User: The target is S-(hydroxymethyl)glutathione synthase from Schizosaccharomyces.

Target sequence: MPEYHGTCLCKAVQVSVQVEKPELGICHCDTCRKWCSAPFMAFAAQDINLEPKDKVSQYASSNIAKRSFCKICGTTLSFFYDDMKQKFVNPWILKDVQNITTGVEVCYDNKPSCYSFDSKAQKYTEAETMAFVNLS

Starting minibinder: HFARFVREVLEALRSRPADRENVRRAIRELDEMIEELRSRGGDEEDEPMISFLQWMLFFIIAAMDNEMDRREREERRRRHRQ

Here is the predicted structure of the unmutated complex.
Amino acid sequence: MPEYHGTCLCKAVQVSVQVEKPELGICHCDTCRKWCSAPFMAFAAQDINLEPKDKVSQYASSNIAKRSFCKICGTTLSFFYDDMKQKFVNPWILKDVQNITTGVEVCYDNKPSCYSFDSKAQKYTEAETMAFVNLS
Amino acid sequence: HFARFVREVLEALRSRPADRENVRRAIRELDEMIEELRSRGGDEEDEPMISFLQWMLFFIIAAMDNEMDRREREERRRRHRQ
Repeated sequence: MPEYHGTCLCKAVQVSVQVEKPELGICHCDTCRKWCSAPFMAFAAQDINLEPKDKVSQYASSNIAKRSFCKICGTTLSFFYDDMKQKFVNPWILKDVQNITTGVEVCYDNKPSCYSFDSKAQKYTEAETMAFVNLS
Repeated sequence: HFARFVREVLEALRSRPADRENVRRAIRELDEMIEELRSRGGDEEDEPMISFLQWMLFFIIAAMDNEMDRREREERRRRHRQ
């Protein structure tokens, strides 16, 4: 599995992560847009290492989701549930990532009309999750 | 077997009231499914299923986080009217 390296904006946090496929998930929900001032874009990632740990802040936006960021410059770092293996990382902090594609847009019915992405990615409302069930 | 299991998890989420314990269980089950598929060597046959499960996990976490924020705002409005 490819390993990528990067930093937050101020370079105080060093990042290493394993990303199998550089494929974007994009979430348009209110909470993500409030956090990022934009829809949240992520790679599915594993073995995320953020050092030093005392420069990383975490915020539990509910008892389901945690959001991490640099405590000095505020750079979005990761999004996850508890101590699960599968986490989601800000792709734009990683160096030398090739061939980035858009895989999915979720919470699409929450998207304001003022923007859109030119992509062929599948778009799912909260109710349309069942489309994947029919593909199996 | 994995396709059937994924369908069962999605049916459980849809057919039950969304509560925190059901959502947590679904999240853990999805995470375990991803790890099991990877432990089998990550065949090309498994890659579309791993991608699907990853984005289901992303969606579930984000959607439920957003739903809990919505419920908190509604509760504050009810208390304000008194």

Expert: All structures here are models, and the effects on binding are estimates that no experiment has checked.

User: What happens with Gln54 to Asp and Phe58 to Trp in the binder's third helix?

Expert: The pair brings a large predicted loss. Gln54 originally hydrogen-bonds to target Gln86, and Phe58 lies against target strand residues including Phe40, Phe79 and Phe88. Tryptophan may be too bulky there, but the mutant cannot be placed reliably, so the cause is uncertain.

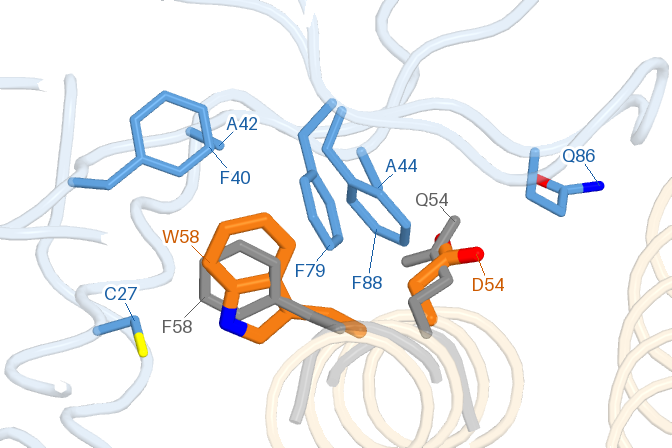
Gln54 to Asp and Phe58 to Trp near target Phe40, Gln86 and Phe88, with old side chains gray, new ones orange and target residues blue. Throughout, dashed lines are the polar contacts of just the one model drawn; the discussion ignores those that don't recur across predictions.

User: What about Ala62 to Ser and Asn66 to Asp?

Expert: These are predicted to be harmless, but without a gain the starting design remains the reference. Position 62 trades target Phe79 for Cys27. Asp66 keeps hydrogen bonds to target Thr31, loses those to Asp30 and Asn110, and sits near the similarly charged Glu126.

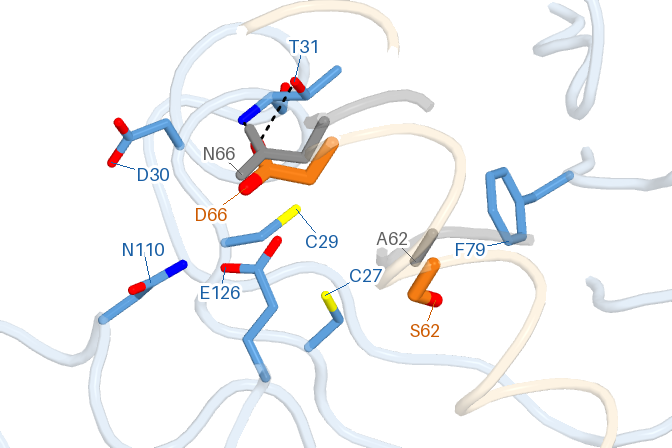
Ala62 to Ser and Asn66 to Asp beside target Cys27, Thr31 and Glu126.

User: And Phe59 to Tyr with Ile61 to Phe?

Expert: That step is predicted to be harmful. Tyr59 keeps the same partners. Phe61 leaves target Ile64 and reaches Phe80, Met84 and Phe88, while binder Ile27, Ala62 and Asp65 each lose a contact. The ring may crowd its neighbors.

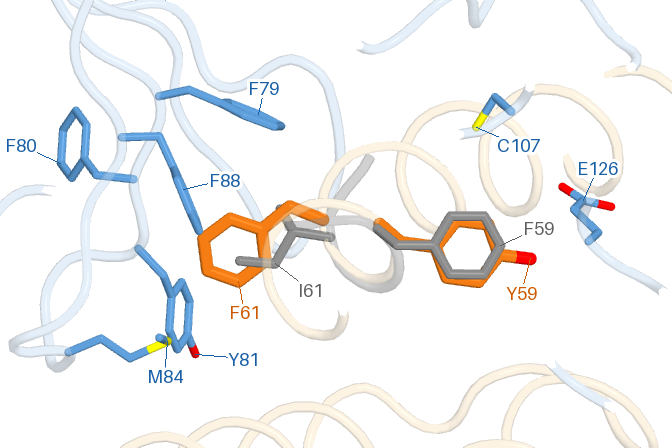
Phe59 to Tyr and Ile61 to Phe near target Phe79, Phe88 and Glu126.

User: How do Asp19 to Tyr and Phe59 to Trp fare?

Expert: They give a predicted gain and become part of the reference. In the second helix, Tyr19 grazes target Met130 and Val133, where aspartate had no steady partner. Trp59 gives up target Cys107 and Glu126 but adds Tyr124, Glu128, Phe132 and a hydrogen bond to the Thr125 backbone. Either mutation could be responsible.

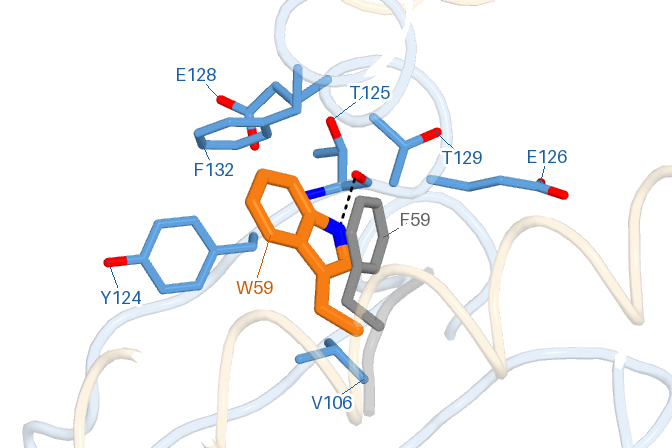
Phe59 to Trp against target Val106, Tyr124, Thr125 and Phe132.

User: What follows from Met64 to Phe and Asn66 to Asp?

Expert: Predicted binding holds level, so neither is kept. Phe64 stays on target Thr129 and swaps Ile64 for Val133. Asp66 preserves most of asparagine's hydrogen bonds, perhaps offsetting its closeness to the acidic target residues Asp30 and Glu126.

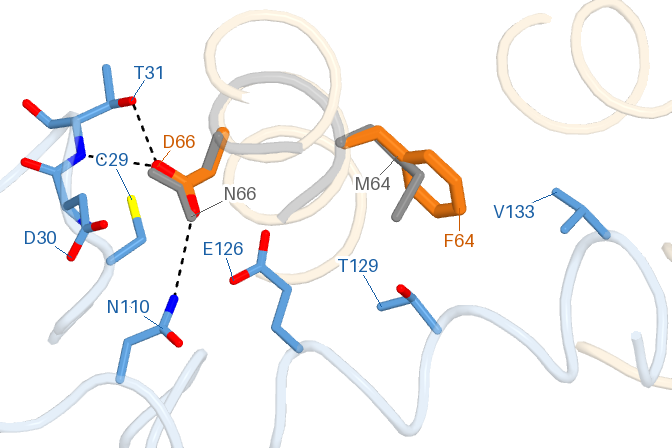
Met64 to Phe and Asn66 to Asp near target Asp30, Glu126 and Val133.

User: Suppose we take Trp59 to Ala and Met68 to Gln?

Expert: The step is predicted to be harmless, and the reference stands. Ala59 retains only target Val106, while Gln68 exchanges packing on target Ile64 for a hydrogen bond to the Asn63 backbone. Tryptophan's broad contact appears dispensable, although binder Ile60 reaching target Val133 may compensate.

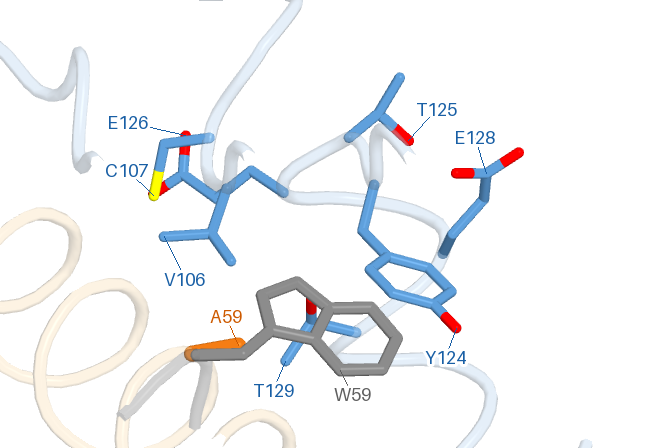
Trp59 to Ala beside target Val106, Tyr124 and Thr129.

User: What about Asp31 to Ser and Ala63 to Asn?

Expert: The predicted loss is large. Asp31, in the second helix, hydrogen-bonds to the backbone of target loop residues Lys85 and Gln86, whereas serine only brushes Met84. Asn63 loses alanine's contacts with target Glu126 and Thr129. Both helices give up contacts, so the blame cannot be assigned.

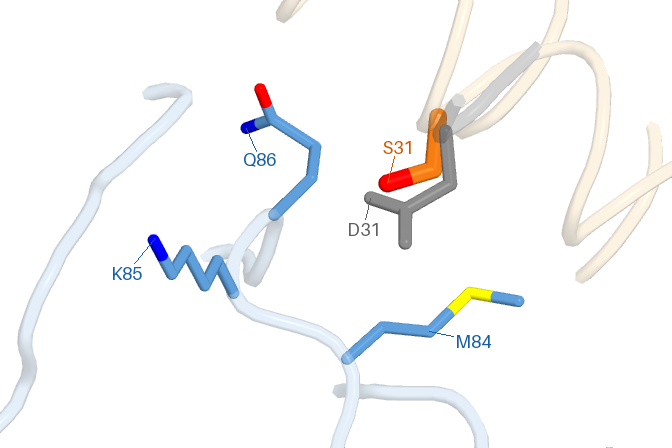
Asp31 to Ser at target Met84, Lys85 and Gln86.

User: And Arg24 to Lys with Leu57 to Lys?

Expert: Together they are predicted to be harmful. Position 24 goes from packing on target Tyr81 to a backbone hydrogen bond with it. Lys57 hydrogen-bonds to target Gln86 but abandons leucine's nonpolar partners, Met84 and Phe88. Binder Asp31 also loses contacts with that loop.

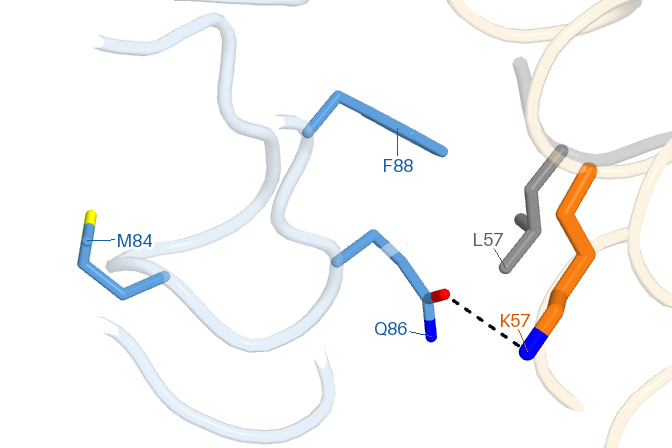
Leu57 to Lys near target Met84, Gln86 and Phe88.

User: What if Leu57 to Lys comes with Leu13 to Ile?

Expert: Again there is a predicted loss. Position 13, in the first helix, has no steady target contact either way, and Lys57 once more leaves target Met84 and Phe88. The repetition suggests that a charged side chain suits this greasy patch poorly.

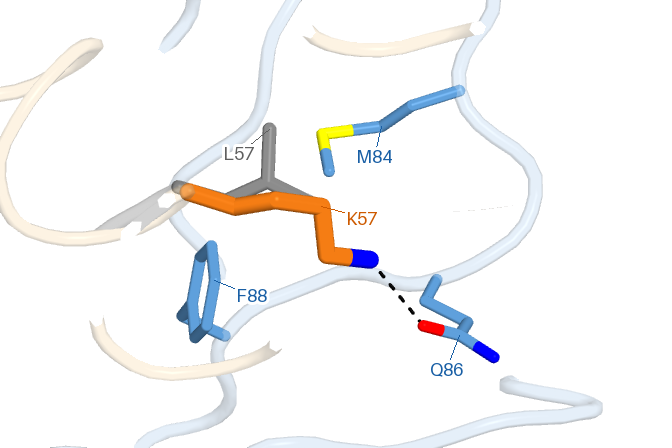
Leu57 to Lys beside target Met84, Gln86 and Phe88.

User: How about Arg24 to His and Ala63 to His?

Expert: Little change is predicted, and neither is adopted. His24 adds a hydrogen bond to target Tyr81 and packs against Asn63 and Ile64. Binder His63 leaves target Thr129 and only skims Cys107 and Glu126, so the effects may cancel.

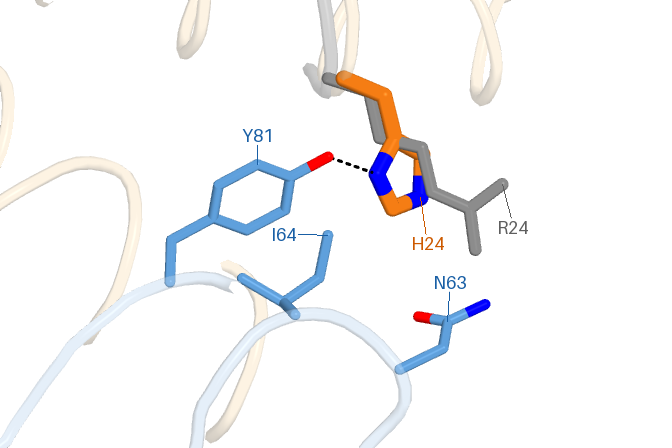
Arg24 to His near target Asn63, Ile64 and Tyr81.

User: What do Ala12 to Ser and Arg38 to Leu do?

Expert: They are predicted to be harmless, leaving the reference as it is. Position 12 stays off the interface. Leu38 still touches target Glu20 and Gln46 but loses arginine's salt bridge and hydrogen bonds. Those links seem to add little, perhaps because water competes for them.

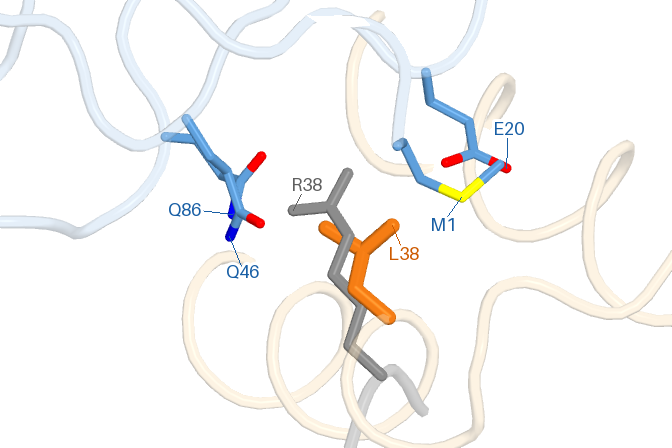
Arg38 to Leu near target Glu20, Gln46 and Gln86.

User: And Gln54 to Phe with Arg70 to Ser?

Expert: This pair comes out as a predicted loss. Phe54 packs against target Ala44, Gln46 and Gln86 but cannot form glutamine's hydrogen bond to Gln86. Ser70 loses the salt bridge to target Glu126. Either missing polar link could matter.

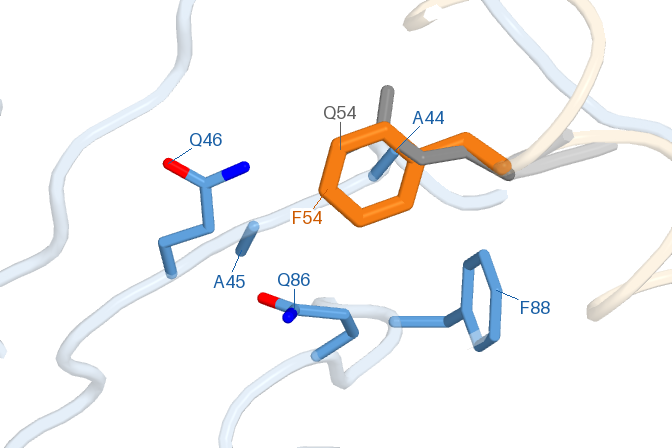
Gln54 to Phe against target Ala44, Gln46 and Gln86.

User: What about Ser51 to Tyr and Asn66 to Tyr?

Expert: They are predicted to be harmful. Tyr51 replaces a hydrogen bond to target Glu23 with packing on Lys21. Tyr66 rests on target Asp30 and Glu126 but loses all of asparagine's hydrogen bonds. Since aspartate is tolerated at 66, compact polar groups may fit best.

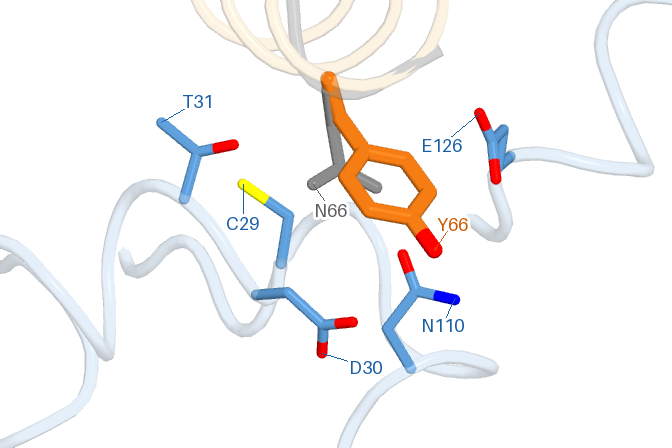
Asn66 to Tyr near target Asp30, Thr31 and Glu126.

User: How do Ile27 to Leu and Ile34 to Ser compare?

Expert: A large loss is predicted. Leu27 keeps target Tyr81 and adds Met84, but Ser34 loses isoleucine's packing on target Gln86, and binder Glu35 disengages from Lys85 and Gln86. The second helix may sit less securely on this loop, though neither mutation is tested alone.

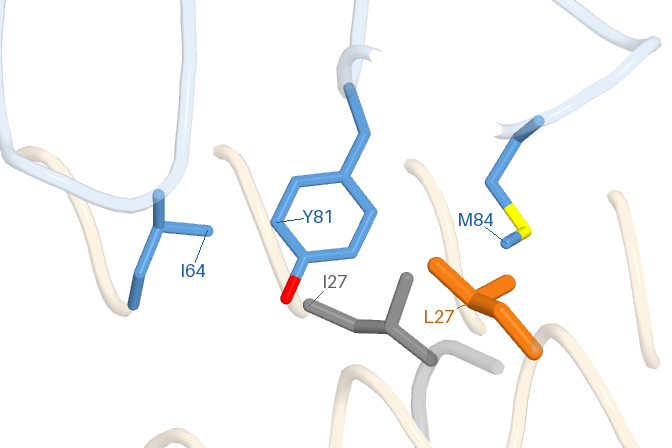
Ile27 to Leu beside target Ile64, Tyr81 and Met84.

User: And Ile61 to Thr with Arg70 to Phe?

Expert: The result is a predicted loss. Smaller, more polar Thr61 keeps target Phe79 but lets go of Ile64, Tyr81 and Met84. Phe70 forfeits the salt bridge to target Glu126, as serine does. Both are plausible causes.

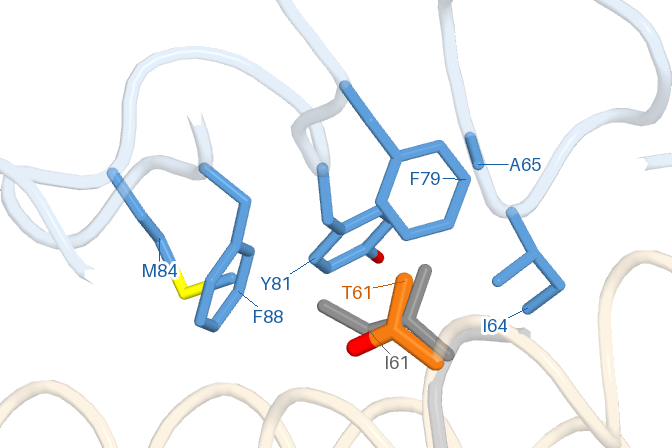
Ile61 to Thr near target Ile64, Phe79 and Tyr81.

User: What happens with Asp31 to Gln and Trp59 to Ala?

Expert: Predicted binding is about the same, and the reference stays. Gln31 packs on target Met84 without aspartate's backbone hydrogen bonds, and Ala59 keeps only target Val106 and Thr129. The contacts do not explain this tolerance, which cautions against blaming those hydrogen bonds alone for the result with Ser31.

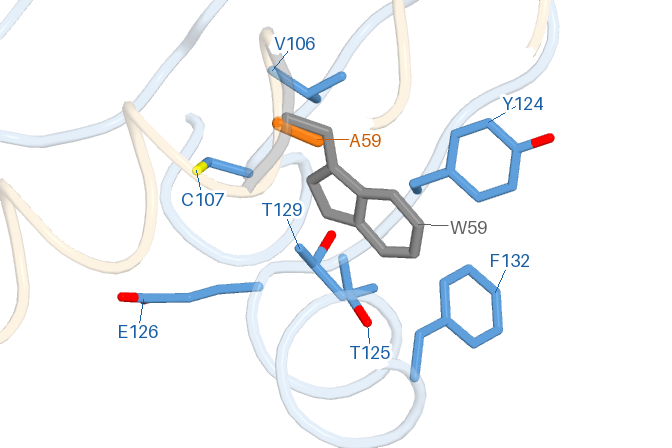
Trp59 to Ala near target Val106, Thr129 and Phe132.

User: How about Ile61 to Leu and Asp69 to Gln?

Expert: The step is predicted to be helpful, and both mutations join the reference. Leu61 trades target Tyr81 and Met84 for Ala65, Phe80 and Phe88, perhaps filling the site with less bulk than phenylalanine. Gln69 hydrogen-bonds to the backbone of target Ser61, whereas aspartate only grazed Thr31. Their contributions cannot be separated.

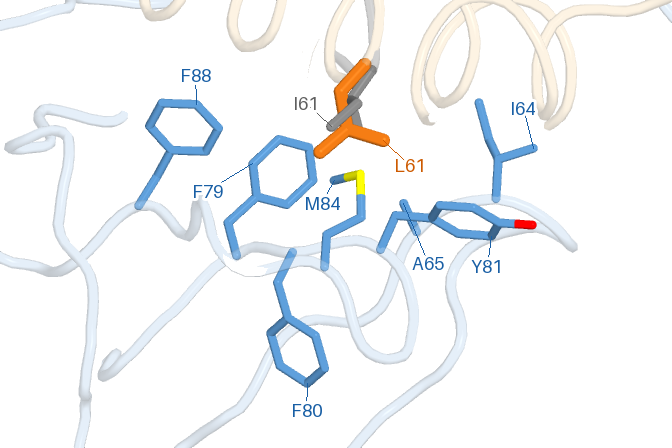
Ile61 to Leu among target Ala65, Phe79, Phe80 and Phe88.

User: And Arg20 to Glu with Met64 to Phe?

Expert: These yield a predicted gain and are carried forward. Binder position 20 switches from a backbone hydrogen bond with target Asn134 to bonding with Asn63 and packing on Ile64. Phe64 moves to the same target loop, touching Ser62 and Ile64, where methionine touched Thr129, Val133 and Leu135. Phe64 brings no gain alongside Asp66, so the benefit may depend on Glu20 or the changed reference.

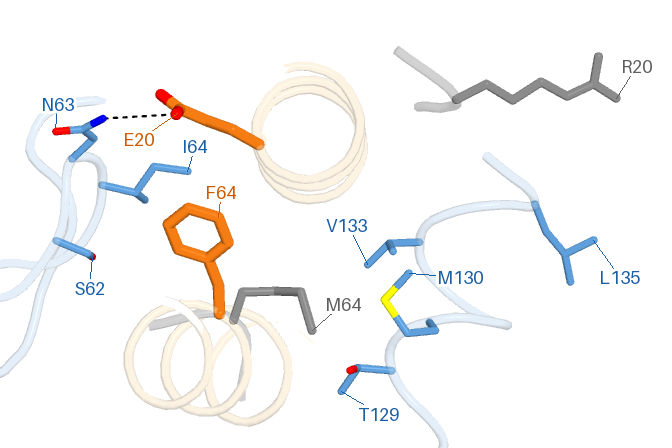
Arg20 to Glu and Met64 to Phe near target Ser62, Asn63 and Ile64.

User: Which design is best overall?

Expert: The current reference, with a large predicted gain over the start and a confidently modeled interface. It carries Tyr19, Glu20, Trp59, Leu61, Phe64 and Gln69.

Final sequence: HFARFVREVLEALRSRPAYEENVRRAIRELDEMIEELRSRGGDEEDEPMISFLQWMLFWILAAFDNEMQRREREERRRRHRQ

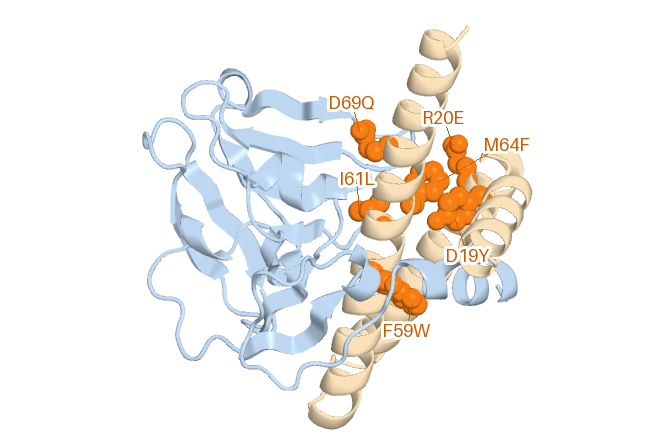
The final complex, with the target pale blue, the binder pale orange and side chains that differ from the start as orange spheres.

User: What does this target want from a binder?

Expert: The predictions favor a nonpolar core on the third helix, with Phe58, Leu57 and Leu61 against the target surface around Phe79 and Phe88. Trp55 also packs broadly there but is never varied. Around that core, they favor keeping polar links: binder Ser51 to target Glu23, Gln54 to Gln86, Asn66 or aspartate to Thr31, and Arg70 to Glu126.

On the second helix, they favor Ile34 and aspartate or glutamine at 31, facing the target's Met84 to Gln86 loop. Binder Glu20, Phe64 and Gln69 engage the target's Ser61 to Ile64 loop in favorable steps, while positions 38 and 59 appear tolerant.

The clearest thing to avoid is lysine at 57. The predictions also disfavor combinations with tryptophan at 58, aspartate or phenylalanine at 54, tyrosine at 51 and 66, phenylalanine or threonine at 61, serine at 31 or 34, or loss of Arg70, though each is seen only alongside another mutation.